# Reading a minibinder interface on a YdhG-like protein

The binder covers a surface of strands and adjoining loops on its target, a YdhG-like domain-containing protein from Cytophagales. Tyrosines, lysines and arginines are prominent there, and the 68-residue minibinder meets them mainly with two helices.

Target sequence, possibly one domain of the protein: MATNKTTETNQSVTDFINAVADETKRIDSFRIVELMQIQTGFEPKMWGASIVGFGSYHYKYDSGREGNAPLVGFSPRANALTLYLGTFERKDELLQKLGKHKIGKGCVYIKNLRDVDADVLKEMVTLSVKRSL

Starting binder: QKPPYLSKEEIGHIMFDLRVYMFDIVDELIKASGGSLSDDEVDALYELVEKIMDKYYEILKKYYKKEQ

Every structure here is modelled, and each gain, loss or tie is a computed estimate rather than a measurement. Each mutant is made from the best design so far and compared with it. All mutations are in the binder.

## p.Asp17Glu + p.Asp27Tyr

What happens when one acid in helix 1 lengthens and another turns aromatic? The mutant is predicted to bind worse. Glu17 keeps the aspartate's hydrogen bonds to target Lys5 and Thr6. Tyr27, however, gives up a salt bridge to target Arg77 and finds no steady partner. That lost charge pair is a plausible cause, though both mutations may contribute.

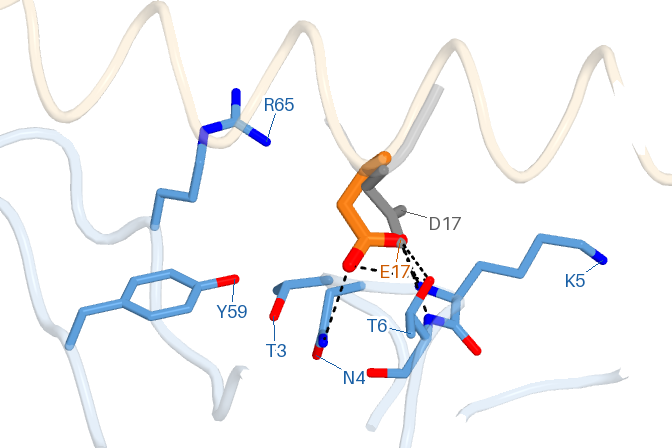
Position 17 in p.Asp17Glu near target Asn4, Lys5 and Thr6, with the old side chain gray, the new one orange and target residues blue. Only one of the repeated predictions is pictured each time, with dashes for its possible hydrogen bonds; a bond that most other predictions lack is treated as absent in the text.

## p.Glu9Arg + p.Asp24Pro

How does helix 1 respond to a charge reversal and a proline? Predicted binding stays about the same. Glu9 rested against target Tyr61, whereas Arg9 hydrogen-bonds to it through the backbone. Pro24 trades the aspartate's bonds to target Ser50 and Arg77 for contact with Ala49. Binder Asp17 also changes partners, gaining target Tyr59 and Arg65, so gains may offset losses. The starting design is kept.

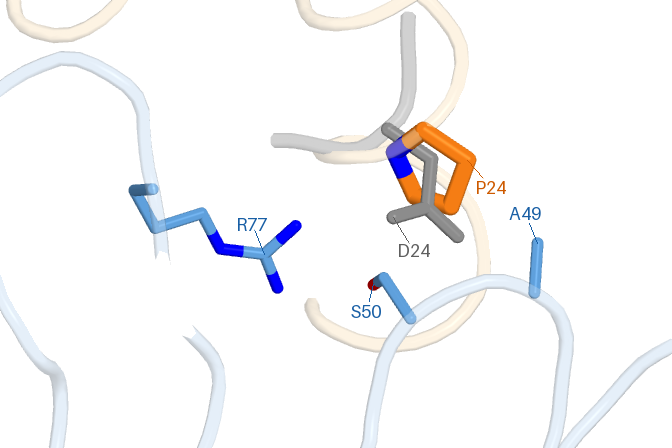
p.Asp24Pro beside target Ala49, Ser50 and Arg77.

## p.Glu10Gln + p.Tyr21Asp

What if helix 1 loses an acid at one position and gains one at another? The modelled interaction gets weaker. Gln10 still touches target Tyr61 but loses the glutamate's hydrogen bond to Ser63 and its contact with Arg65. Asp21 adds a salt bridge to target Lys5, which the tyrosine only leaned on. A new charge pair does not guarantee a better design.

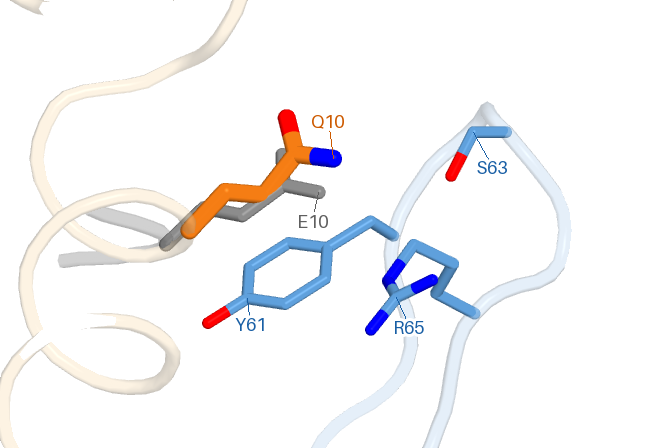
p.Glu10Gln with target Tyr61, Ser63 and Arg65.

## p.Asp27Leu

Does a hydrophobic side chain suit this position in helix 1? The mutation is expected to hurt. Leucine cannot replace the salt bridge to target Arg77 and touches Ala49 instead. The binder shifts, and its Asp24 loses the hydrogen bond to target Ser50. Since this mutation comes alone, it suggests that the acid at 27 helps hold the helix in place.

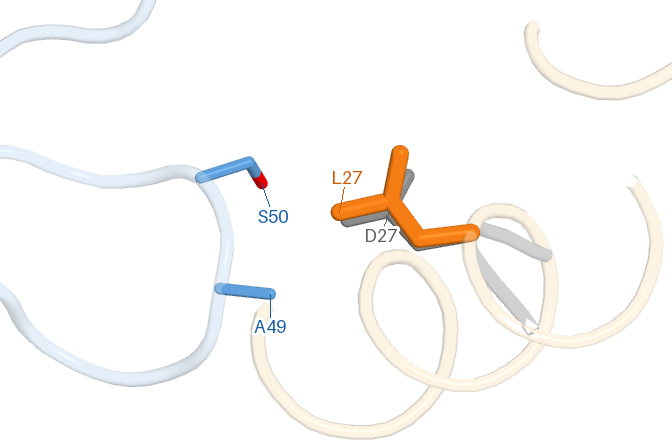
p.Asp27Leu near target Ala49 and Ser50, with the old binder laid onto the new pose.

## p.Tyr56Ile

What does exchanging a ring for a branched chain do in helix 2? It makes little difference in silico. Neither residue keeps a steady hold on the target, which probably explains the tie. The starting design remains the best design so far.

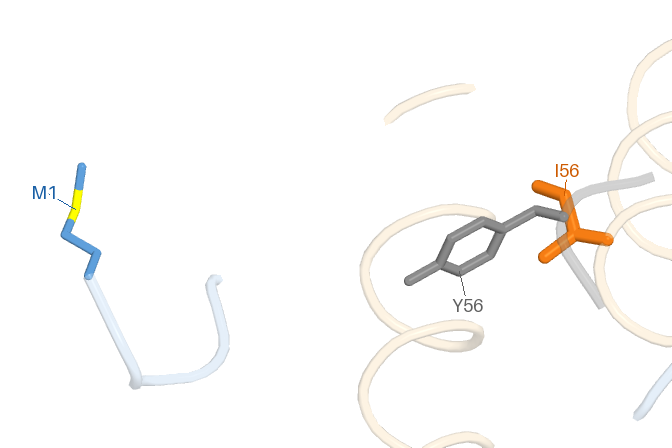
p.Tyr56Ile, shown with target Met1.

## p.Ile30Val + p.Tyr46Phe

What comes of trimming one side chain in each helix? The pair is predicted to boost binding. Val30 settles against target Ala78, which isoleucine only grazed. Phe46 gives up the tyrosine's hydrogen bond to the Ala78 backbone, but still lies on Ala78 and Asn79 and adds target Arg77.

Binder Asp27 now takes a hydrogen bond to that same backbone and presses against Arg77. The smaller side chains may let this region fit more closely, though their shares cannot be separated. Both mutations are carried forward.

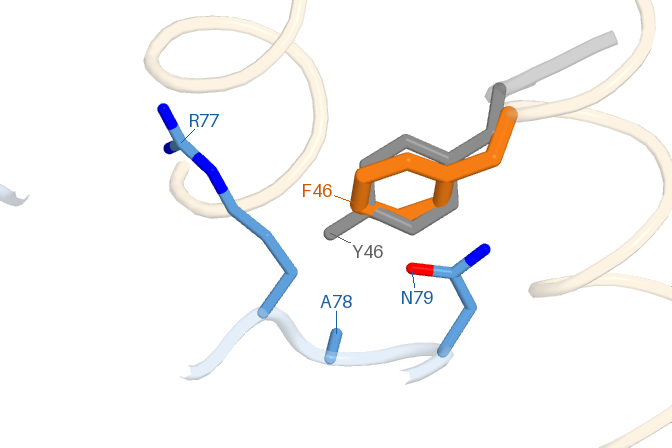
p.Tyr46Phe beside target Arg77, Ala78 and Asn79.

## p.Leu18Ile

Does moving a branch point in helix 1 matter? The modelled interaction is essentially unchanged. Leu18 only brushed target Asn4, and Ile18 has no lasting partner, so there seems little to lose. Leucine stays.

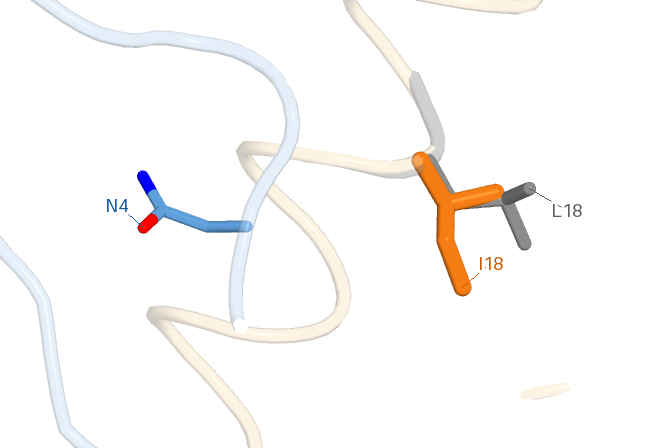
p.Leu18Ile near target Asn4.

## p.Glu10Arg + p.Asp24Asn

How does helix 1 fare with one acid made basic and another made neutral? This mutant underperforms in silico. Arg10 keeps contact with target Tyr61, but loses the hydrogen bond to Ser63 and brings a positive charge close to Arg65. Asn24 hydrogen-bonds to target Ser50 and Arg77 but cannot form the aspartate's salt bridge. Both changes plausibly make a poorer match for these arginines.

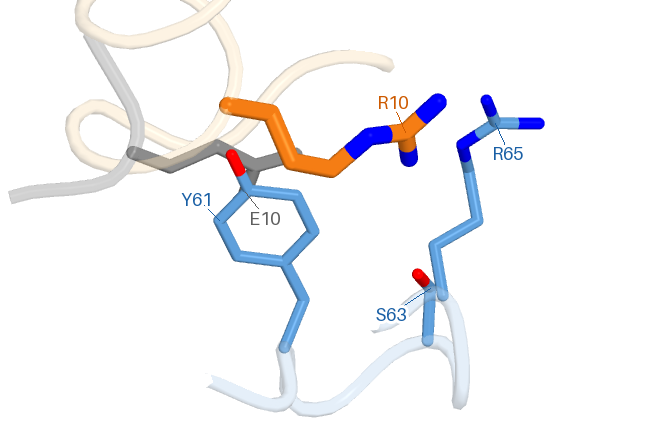
p.Glu10Arg with target Tyr61, Ser63 and Arg65.

## p.Val20Thr

What if a methyl group in the middle of helix 1 becomes a hydroxyl? The mutant is predicted to bind better. Threonine has nearly valine's shape and rests on target Ile51 just as valine did. Elsewhere, binder Met15 gains contact with target Lys105, and binder Arg19 with target Cys107. No hydrogen bond from Thr20 to the target appears, so its own contacts do not explain the gain. It joins the best design so far.

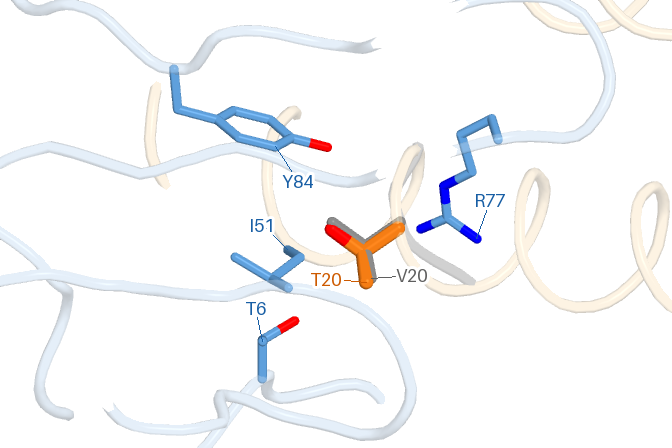
p.Val20Thr among target Thr6, Ile51, Arg77 and Tyr84.

## p.Glu10Phe + p.Phe46Met

What follows from adding a ring to helix 1 and removing one from helix 2? The modelled interaction gets much weaker. Phe10 lies against target Tyr61 and Arg65 and bonds to Tyr61 through its backbone, but lacks the glutamate's hydrogen bond to Ser63. Met46 keeps target Arg77 and Asn79 while losing Ala78, as does binder Val42. A flexible chain may fill this site less well than a flat ring, although either mutation could be costly.

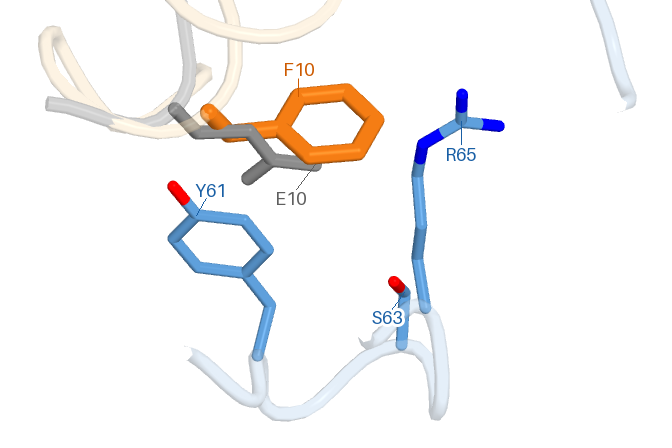
p.Glu10Phe with target Tyr61, Ser63 and Arg65.

## p.Tyr21His + p.Asp43Phe

How do a smaller ring in helix 1 and a new ring in helix 2 work together? They are predicted to diminish binding. His21 leans on target Lys5, whereas the tyrosine only skimmed Asn4. Phe43 touches target Lys102 but forfeits the aspartate's salt bridge to Lys111. Among these lysines, an acid may be the better partner.

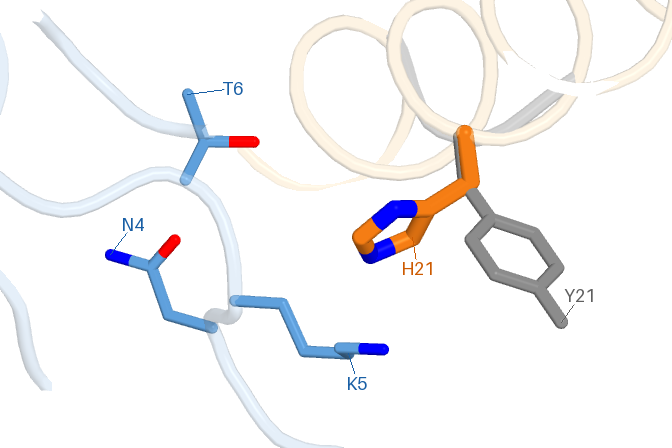
p.Tyr21His near target Asn4, Lys5 and Thr6.

## p.Val30Glu + p.Phe46Leu

What about a charge in helix 1 together with an aliphatic chain in helix 2? The mutant is predicted to bind far worse. Glu30 scarcely reaches target Ala78, where valine sat snugly. Leu46 retains only a glancing contact with target Asn79, while phenylalanine spanned Arg77, Ala78 and Asn79. Both mutations thin the packing on the same patch, which probably accounts for the large drop.

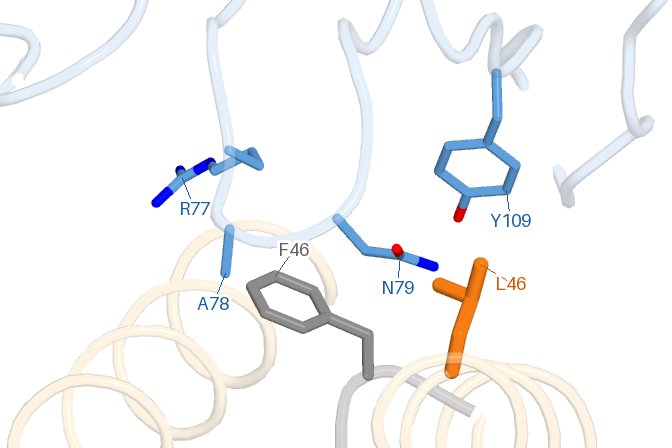
p.Phe46Leu with target Arg77, Ala78, Asn79 and Tyr109.

## p.Phe46Tyr + p.Lys55Glu

What happens when helix 2 regains its hydroxyl and has a charge reversed? The combination is expected to hurt. Tyr46 keeps the ring's contacts and restores the hydrogen bond to the backbone of target Ala78. Position 55 has no steady target contact as lysine or glutamate. The contacts offer no clear reason for the decline, and they show that an added hydrogen bond need not mean progress.

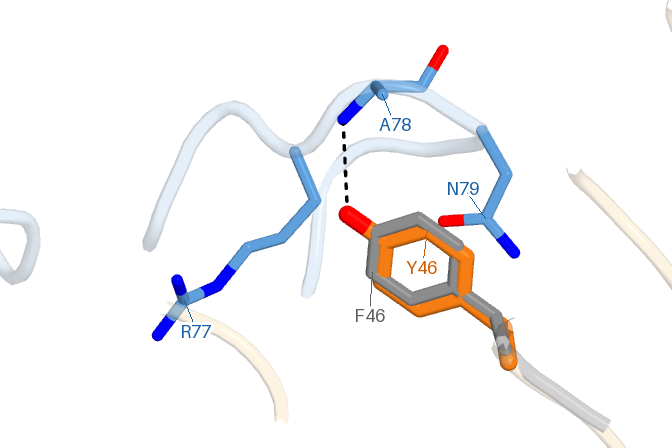
p.Phe46Tyr beside target Arg77, Ala78 and Asn79.

## p.Tyr21His

What does this helix 1 histidine do on its own? It has a roughly neutral effect on predicted binding. His21 touches target Asn4 and hydrogen-bonds to its backbone, where tyrosine made only slight contact, while binder Asp17 stops packing against Asn4. Tyrosine is retained. The tie points to p.Asp43Phe as the likelier culprit in the earlier pair.

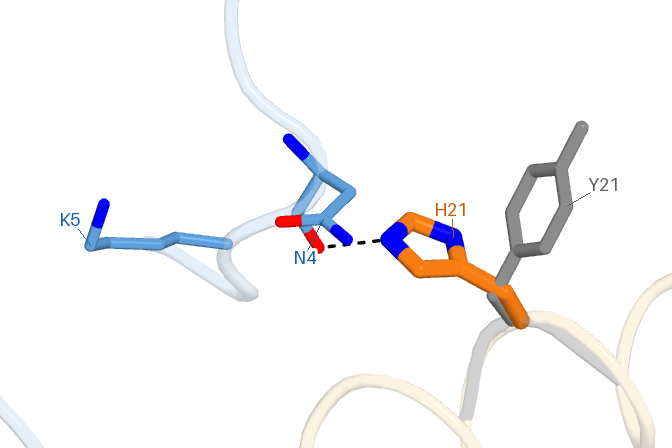
p.Tyr21His near target Asn4 and Lys5.

## p.Tyr5Lys + p.Phe46Tyr

How does tyrosine in helix 2 fare alongside a lysine in the binder's opening loop? Binding is predicted to weaken. Neither residue at position 5 holds on to the target. Tyr46 touches target Arg77 and Asn79 but loses phenylalanine's contact with Ala78. Tyr46 has now underperformed with two different companions outside the interface, which suggests a preference for phenylalanine without proving it.

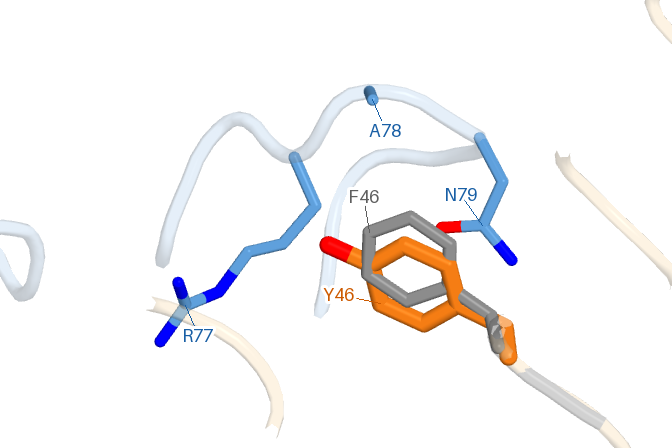
p.Phe46Tyr with target Arg77, Ala78 and Asn79.

## p.His13Phe + p.Asp24Asn

What if helix 1 exchanges a histidine for a nonpolar ring and an acid for an amide? The modelled interaction gets weaker. Phe13 packs against target Tyr57, Tyr59, Tyr61 and Ala69, but cannot make histidine's hydrogen bonds to Tyr57 and Tyr61. Asn24 again keeps hydrogen bonds to target Ser50 and Arg77 without the salt bridge. Broader packing apparently fails to repay the polar losses, though the blame cannot be divided.

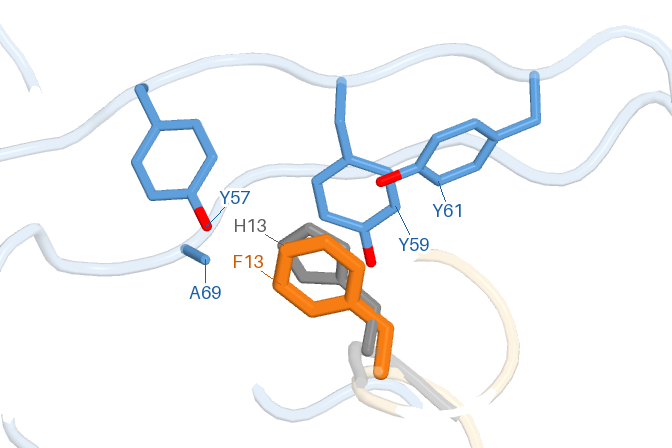
p.His13Phe among target Tyr57, Tyr59, Tyr61 and Ala69.

## p.Arg19Gln + p.Tyr21Gln

What do two glutamines bring to helix 1? This mutant outperforms the best design so far in silico. Gln19 keeps the arginine's hydrogen bond to the backbone of target Lys105 but lets go of Cys107 and Tyr109. Gln21 rests on target Lys5, where tyrosine had only grazed Asn4.

Binder Asp17 regains its hydrogen bond to the target's Lys5 backbone while losing a salt bridge to Arg65, and binder Thr20 reaches target Thr6. Removing a positive charge near Lys105 may help, but neither mutation can be credited alone. Both are kept.

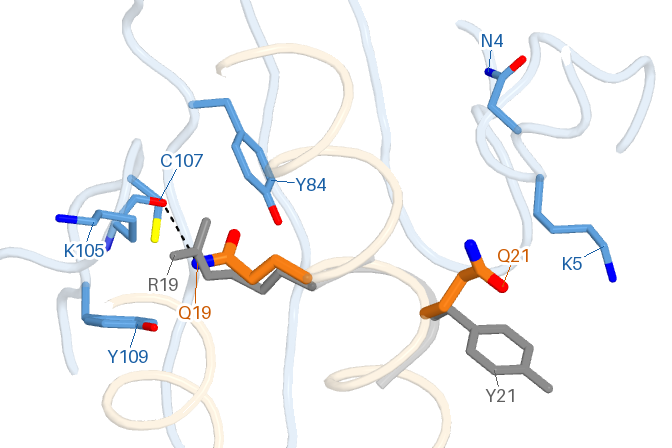
p.Arg19Gln + p.Tyr21Gln with target Asn4, Lys5, Tyr84, Lys105, Cys107 and Tyr109.

## The resulting design

The best design overall carries p.Arg19Gln + p.Val20Thr + p.Tyr21Gln + p.Ile30Val + p.Tyr46Phe. It is predicted to bind far better than the starting design, and its interface is modelled with confidence.

Final binder: QKPPYLSKEEIGHIMFDLQTQMFDIVDELVKASGGSLSDDEVDALFELVEKIMDKYYEILKKYYKKEQ

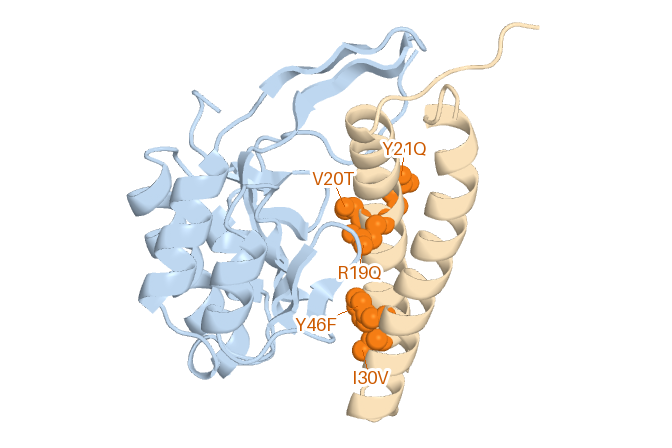
The whole final complex, with the target pale blue, the binder pale orange and side chains that differ from the start as orange spheres.

## What this target wants

The predictions favor close nonpolar packing on the target's Arg77, Ala78 and Asn79, with phenylalanine at binder position 46 and a compact valine at 30. They also favor acids facing the target's basic residues. Binder Asp27, paired with target Arg77, has the most direct support. Binder Glu10, near target Ser63 and Arg65, and binder Asp43, opposite target Lys111, are supported only by paired mutations. The case for Asp24 is mixed, since mutants with asparagine underperform while the one with proline ties.

Along helix 1, the models favor threonine at 20 against target Ile51, glutamines at 19 and 21 as a pair, and a hydrogen-bonding histidine at 13 among the target's tyrosines. Binder Asp17 bonds to target Lys5 and Thr6. Binder Phe16 and Phe23 supply further packing, and binder Glu50 and Asp54 engage target Lys105, although none of these four is varied.

The predictions argue against replacing interface acids with hydrophobic side chains, placing a positive charge beside target Arg65, or giving up the ring at binder position 46. The conservative changes at binder positions 18 and 56, which hardly meet the target, offer no predicted gain.